Side-chain replacements in an antibody against Butyrivibrio AccB

A leucine on a strand, with acidic residues close by on either side, marked the site studied here. The target was AccB, the biotin carboxyl carrier protein of acetyl-CoA carboxylase from Butyrivibrio, and the binder was an antibody Fv.

Target sequence: MTNTLKDYVDAFRVLGLSELSVEDDGVKLVLKKNSSFEPVILSSNISEISEKGKEPSKEDIKSGTRVKAPLLGVFYAEVNGKIWKTGDRVQKGDILCSIEAMKMMNEVKAPCDGEILSINVKDGDLVEYDQVLFEIS

Starting design: VH: QVQLVQSGAEVKKPGASVKVSCKAFGYISTPLLIHWVRQAPGQGLEWVGWIIMEQDLDNYAQKFQGRVTMTRDTSISTAYMELSRLRSDDTAVYYCARILAGRSYMDIWGQGTMVTVSS VL: DIQMTQSPSSVSASVGDRVTIACRASESSNSDVNWYQQRPGKAPQLLIYAYDKLQSGVPSRFSGSGSGTDFTLTINSLQPEDFATYYCQQRYRGRDTFGGGTKLEIK

The two are predicted to dock like this:
Amino acid sequence: MTNTLKDYVDAFRVLGLSELSVEDDGVKLVLKKNSSFEPVILSSNISEISEKGKEPSKEDIKSGTRVKAPLLGVFYAEVNGKIWKTGDRVQKGDILCSIEAMKMMNEVKAPCDGEILSINVKDGDLVEYDQVLFEIS
Amino acid sequence: QVQLVQSGAEVKKPGASVKVSCKAFGYISTPLLIHWVRQAPGQGLEWVGWIIMEQDLDNYAQKFQGRVTMTRDTSISTAYMELSRLRSDDTAVYYCARILAGRSYMDIWGQGTMVTVSS
Amino acid sequence: DIQMTQSPSSVSASVGDRVTIACRASESSNSDVNWYQQRPGKAPQLLIYAYDKLQSGVPSRFSGSGSGTDFTLTINSLQPEDFATYYCQQRYRGRDTFGGGTKLEIK
Repeated sequence: MTNTLKDYVDAFRVLGLSELSVEDDGVKLVLKKNSSFEPVILSSNISEISEKGKEPSKEDIKSGTRVKAPLLGVFYAEVNGKIWKTGDRVQKGDILCSIEAMKMMNEVKAPCDGEILSINVKDGDLVEYDQVLFEIS
Repeated sequence: QVQLVQSGAEVKKPGASVKVSCKAFGYISTPLLIHWVRQAPGQGLEWVGWIIMEQDLDNYAQKFQGRVTMTRDTSISTAYMELSRLRSDDTAVYYCARILAGRSYMDIWGQGTMVTVSS
Repeated sequence: DIQMTQSPSSVSASVGDRVTIACRASESSNSDVNWYQQRPGKAPQLLIYAYDKLQSGVPSRFSGSGSGTDFTLTINSLQPEDFATYYCQQRYRGRDTFGGGTKLEIK
């Protein structure tokens, strides 16, 4: 569904903007307010990142093995009382973290023996499919 | 560019429910959480909970467990927070805010919705 | 859950002053600490993320620092628009916690 004219007018009024410009399908809407107290316009820039159908990124030249999120979900660093740190040695099959998705916890295991080079996510962060979580040498 | 716009102010009686909407304007390709944070008059910020826009997973602050329900309608880019069995101490401004995947901070906030609960 | 203790709860200062606001986490975690500014009658706005990184559009008179459990927000040379309430925030294990806020007032 697309936004209606009313949606844009409502946004203009509710945000207290002095001017709102929107361009959609070649139609431009400009809303302006009578001169009054200057609003501080700290609008976030529009995030126009359209990454539909994003292919899995090719791995760069590796210095180690990348451990990637198998699904969209929430990252948890602690599993069975263990939180891994950079520099720790892991063995293949060690449980590195878990991802909560669809109200189920999904353990992510080390694919190989090695040393953790980096941990690229923070506890409680939303992670997306194929996002790099750990790098193991 | 991306903006979160919330529904208008509500006046409710104790025991009623309120449903506040938060509509995202702008195109968003990154998965995100929509957080709800409230602020009673003269008080600080209090986290209510979050919902993932891309799947039916939510997490609520314990204080609100059993009284709050967060839902979403991805076809209109809108998140909802419903708070039931309202009490006078639920009077507050309710904000929505987003956290993008891979982030820990709320970079965009809605304008807030005043909910007044009075007899 | 981590508790965030913010001090002072209020401070009076003059334009041009330097102000430091503290935030203490009840335990050390791997999670970032973020700072928000809320002007009277307005929604909060992100000011600093990941301890010390300025959000786009934030003046350089703002800075953040900290490690372990102790974090600070510093405003060098206060401006009239800086009189607001400031909150620290941390995510831990999928839950969010805000500090109690510091109200910065003229005087």

Every structure and every effect on binding came from a computer's assessment of a predicted interface, and none was measured. Numbering runs sequentially along each chain, with binder residues marked heavy or light.

At the start, that leucine, target Leu126, lay against heavy Leu33, Ile52 and Ala101 and shared a backbone hydrogen bond with heavy Gly102. The light chain faced a polar patch that included target Glu78, Lys122 and Gly124. Each design was built on, and compared with, the best one so far, called the parent.

The first design combined heavy W50Y and A101K, and the prediction gave reason to expect weaker binding. In the parent, heavy Trp50 in CDR-H2 rested on target Val74, and heavy Ala101 in CDR-H3 on target Leu126. The variant could not be placed reliably. A smaller ring or a long, charged side chain may have spoiled these nonpolar contacts.

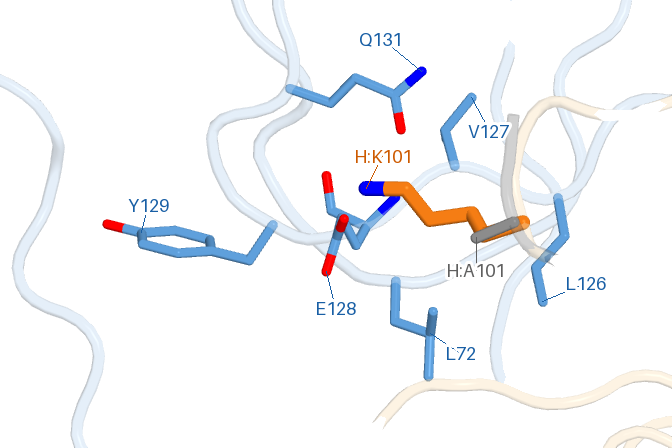
Heavy A101K is shown near target Leu126 and Glu128, with the old side chain gray, the new one orange and target residues blue. In every panel, a dashed line is a polar contact in that particular model; a bond that most other predictions lack is treated as absent in the text.

Versus the parent, the design with heavy P31S and light D32L was predicted to be the weaker binder. Heavy Pro31 in CDR-H1 had lain against target Leu72 and Glu128, while light Asp32 in CDR-L1 formed a salt bridge with target Lys122. No dependable arrangement emerged, but serine offers less nonpolar surface and leucine cannot pair with a charge, so either could have contributed.

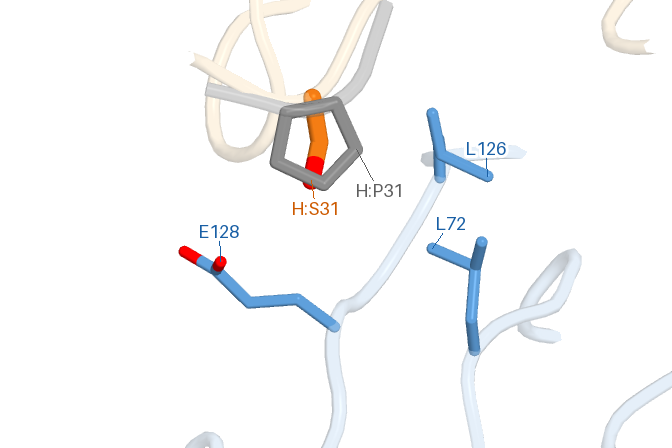
Heavy P31S is shown with target Leu72, Leu126 and Glu128.

Per the model, heavy S29Y probably lowered affinity. This CDR-H1 serine had no consistent contact with the target, and the variant's position was uncertain, so the contacts did not explain the result.

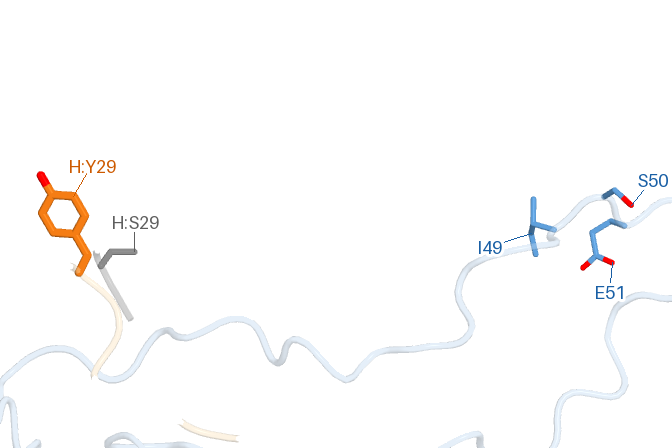
Heavy S29Y is shown with target Ile49, Ser50 and Glu51.

The computed affinity of the design with heavy A101G and light D32G came out behind the parent's. The glycines removed the methyl group that met target Leu126 and the carboxylate paired with target Lys122. They may also have loosened both loops, although the modelled complex was too uncertain to show this.

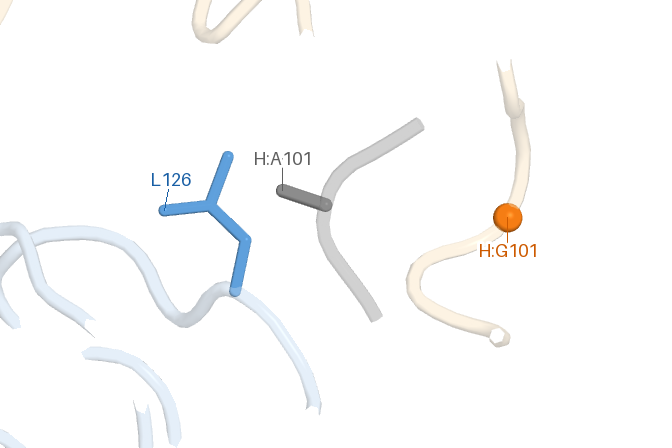
Heavy A101G is shown beside target Leu126.

With heavy R103F and light R93H, the antibody was expected to bind less avidly. Heavy Arg103 in CDR-H3 had only grazed target Asp125, whereas light Arg93 in CDR-L3 made a salt bridge with target Glu78. The variant had no well-defined placement. Since histidine is mostly neutral, the pair plausibly cost positive charge that suited this acidic surface.

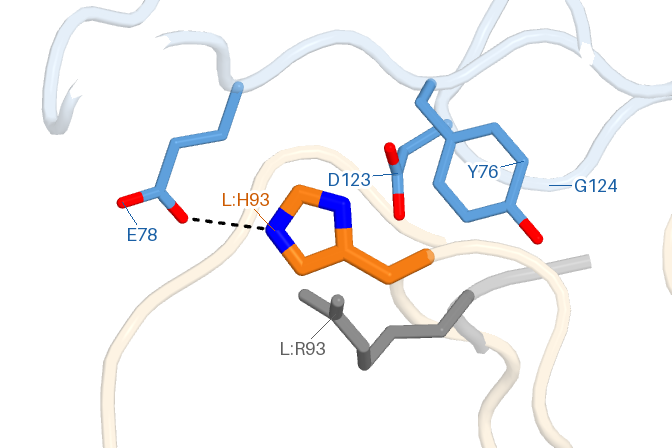
Light R93H is shown with target Tyr76, Glu78, Asp123 and Gly124.

Relative to the parent, heavy L32Y and E54Q made the antibody a far better predicted binder. Heavy Tyr32 in CDR-H1 only brushed target Leu126, as the leucine had, and heavy Gln54 in CDR-H2 touched target Leu72 more lightly than the glutamate. The antibody shifted, and heavy Ser104 gained a hydrogen bond to target Asp125. Shedding a negative charge near an acidic site may have helped, as may the new seating, but neither replacement was tested alone. This design became the parent.

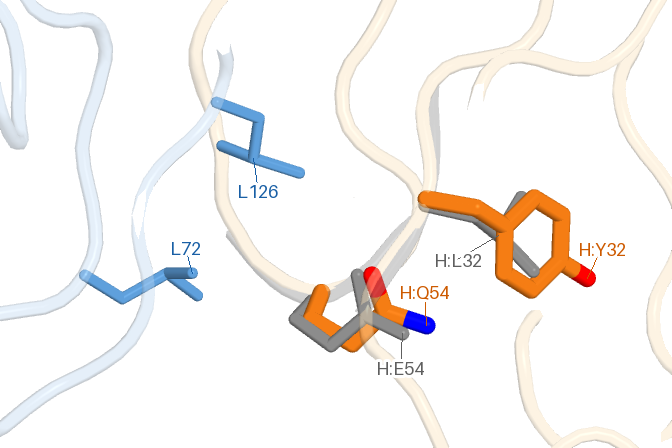
Heavy E54Q and L32Y are shown with target Leu72 and Leu126.

There was reason to expect that heavy Q55I with R103K would weaken binding. Heavy Gln55 in CDR-H2 had hydrogen-bonded to the backbone of target Leu72 and Met102, whereas isoleucine simply packed against target Leu72 and Ala101. Heavy Lys103 stayed at the fringe of target Asp125. Heavy Leu57 lost contact with target Lys103, although the light chain gained polar contacts with target Lys122 and Asp123. Isoleucine's branching near the backbone may have fitted poorly, but its effect was not isolated.

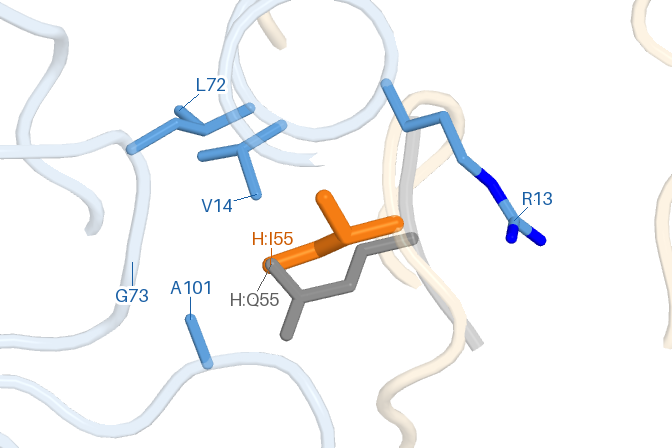
Heavy Q55I is shown with target Leu72, Gly73 and Ala101.

Against the parent, the heavy L33M design was modelled as the stronger binder. Both side chains at this CDR-H1 position packed against target Leu126, and flexible, unbranched methionine may have followed its shape better. The contacts alone did not explain the gain, since heavy Ser104 lost its hydrogen bond to target Asp125 and light Asp32 lost its packing on target Lys122. The replacement was carried forward.

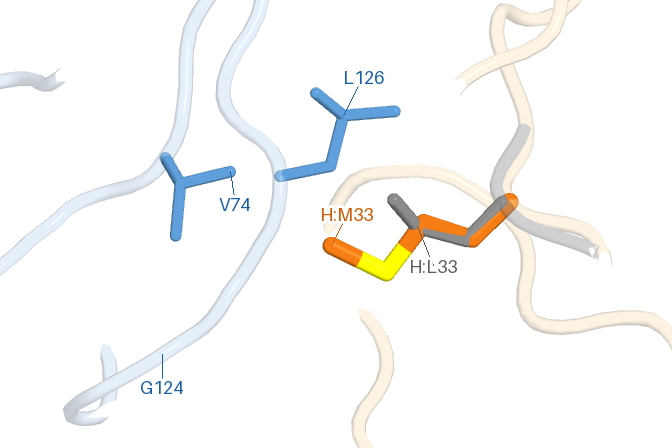
Heavy L33M is shown with target Val74, Gly124 and Leu126.

According to the model, heavy G102P with S104A sharply lowered affinity. The backbone hydrogen bond between heavy Gly102 and target Leu126 disappeared, leaving proline with only glancing contacts, while heavy Ala104 skimmed target Asp125 much as serine had. The antibody moved, and light Asn30 lost its backbone bond to target Asp123 as light Ser31 gained a bond to that residue. Proline lacks an amide hydrogen and restricts the backbone, making it the likelier cause.

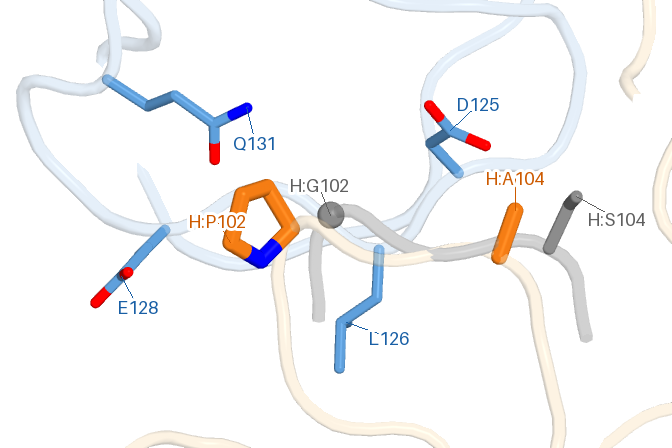
Heavy G102P and S104A are shown with target Asp125, Leu126, Glu128 and Gln131.

The predicted affinity of the design with heavy Y32P and light R91Y came out far behind the parent's. Light Arg91 in CDR-L3 had both bonded to the backbone of target Gly124 and formed a salt bridge with target Asp125. Tyrosine kept the hydrogen bond but not the charge pair, and in the shifted complex light Arg93 lost its bridge to target Glu78. Heavy Pro32 still only brushed target Leu126, though it could have strained its loop.

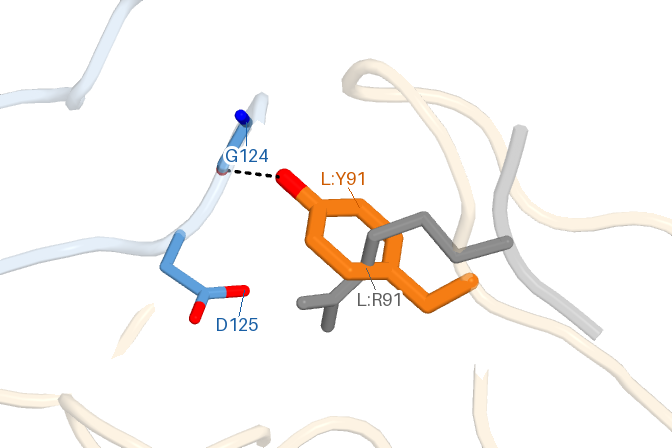
Light R91Y is shown with target Gly124 and Asp125.

With heavy P31W and light G94W, the antibody was predicted to bind much less avidly. Heavy Pro31 had fitted against target Leu72 and Glu128, and light Gly94 in CDR-L3 had just reached target Tyr76 and Gly124. The variant could not be positioned with confidence. One or both places may have lacked room for tryptophan.

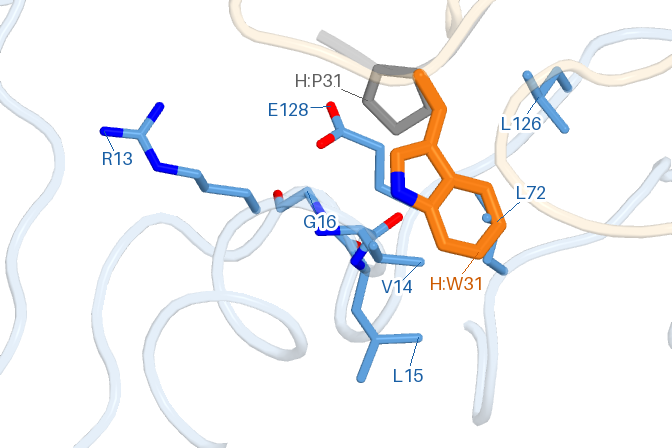
Heavy P31W is shown with target residues including Leu72, Leu126 and Glu128.

Relative to the parent, light R91E made the antibody a far poorer binder in the prediction. Glutamate still lay against target Gly124, but it lost the hydrogen bond there and put a negative charge beside target Asp125, the arginine's former partner. Light Asn30 also traded its bond with target Asp123 for one with target Lys122. This single replacement suggested that turning attraction into repulsion was costly here.

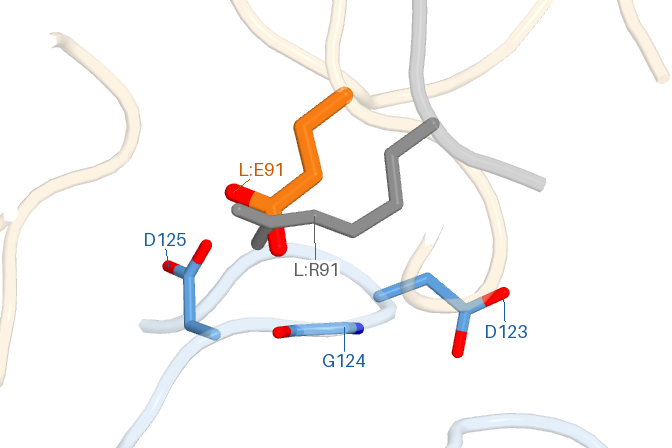
Light R91E is shown with target Asp123, Gly124 and Asp125.

The calculation gave reason to expect stronger binding from heavy I52V with R103K. In CDR-H2, the smaller valine kept its contact with target Leu126, while heavy Lys103 remained marginal to target Asp125. Heavy Leu57 exchanged target Lys103 for target Val74, heavy Ser104 regained its bond to target Asp125, and light Asp32 again packed against target Lys122. Trimming the isoleucine may have let the loops settle, though the gain belonged to the pair. Both replacements passed into the new parent.

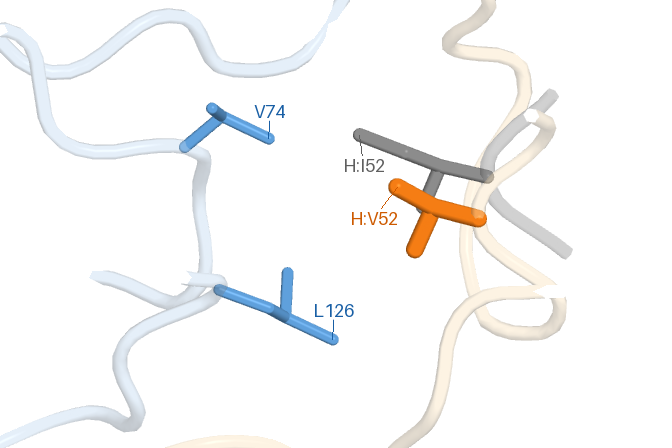
Heavy I52V is shown with target Val74 and Leu126.

Versus that parent, the heavy Q55M design was predicted to be about as good a binder. Methionine gave up glutamine's hydrogen bonds to the backbone of target Leu72 and Met102, and packed against target Leu72 and Ala101. Nonpolar contact from a similarly long, flexible side chain apparently offset the loss. The parent was retained.

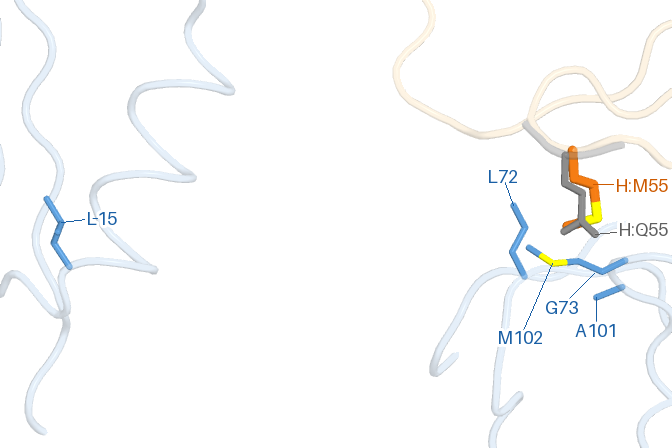
Heavy Q55M is shown with target Leu72, Gly73, Ala101 and Met102.

Per the model, heavy A101Y greatly lowered affinity. Tyrosine kept alanine's contacts with target Leu126 and Glu128 and even added a hydrogen bond to the latter. However, heavy Pro31 lost contact with target Glu128, and heavy Ser104 lost its bond to target Asp125. The large ring probably crowded its neighbours, at a cost the new bond did not repay.

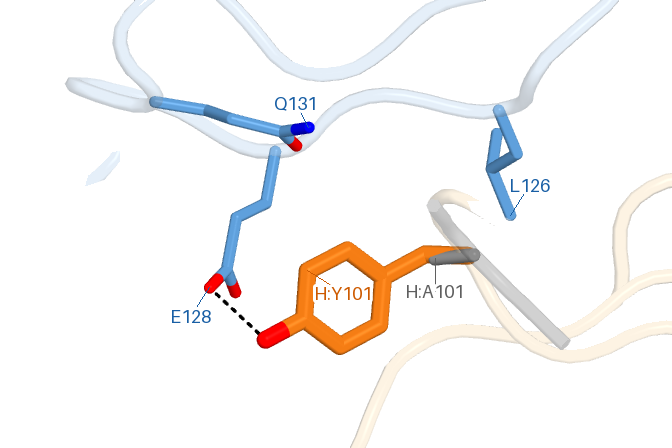
Heavy A101Y is shown with target Leu126, Glu128 and Gln131.

The computed affinity of the design with light D32M and R91Y fell far behind the parent's. The new side chains still met target Lys122 and Gly124, respectively, but the salt bridges to target Lys122 and Asp125 were gone. The antibody shifted, light Arg93 engaged target Asp123 more extensively, and heavy Ser104 and light Asn30 lost hydrogen bonds. Packing seemed a poor substitute for paired charges on this side.

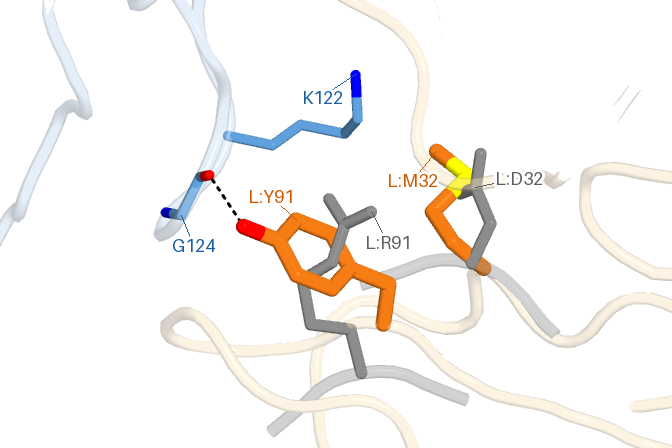
Light R91Y and D32M are shown with target Lys122 and Gly124.

The best design overall carried heavy L32Y, L33M, I52V, E54Q and R103K, with the light chain unchanged. Its interface was modelled with confidence, and it was predicted to bind far better than the start.

Final design: VH: QVQLVQSGAEVKKPGASVKVSCKAFGYISTPYMIHWVRQAPGQGLEWVGWIVMQQDLDNYAQKFQGRVTMTRDTSISTAYMELSRLRSDDTAVYYCARILAGKSYMDIWGQGTMVTVSS VL: DIQMTQSPSSVSASVGDRVTIACRASESSNSDVNWYQQRPGKAPQLLIYAYDKLQSGVPSRFSGSGSGTDFTLTINSLQPEDFATYYCQQRYRGRDTFGGGTKLEIK

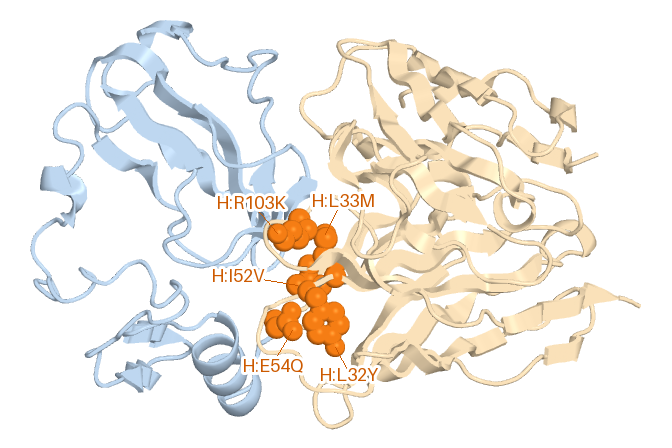
The whole final complex is shown with the target pale blue, the binder pale orange and the side chains that differ from the start as orange spheres.

Around target Leu126, the predictions favored nonpolar side chains of modest size: heavy Met33, Val52 and Ala101, with heavy Gly102 supplying a backbone hydrogen bond. Heavy Pro31 covered target Leu72, and heavy Trp50 and Leu57 covered target Val74. Heavy position 55 accepted glutamine or methionine, and heavy Tyr32 and Gln54 were favored as a pair despite little direct contact.

On the polar side, the predictions favored complementary charges: light Arg91 against target Asp125, light Arg93 against target Glu78, and light Asp32 against target Lys122, supported by hydrogen bonds from heavy Ser104 and light Asn30. They disfavored designs that removed or reversed those charges, put proline at heavy 32 or 102, or added large rings at heavy 29, 31 or 101 or light 94. Many of these changes came in pairs, so the clearest ones to avoid were glutamate at light 91 and tyrosine at heavy 101.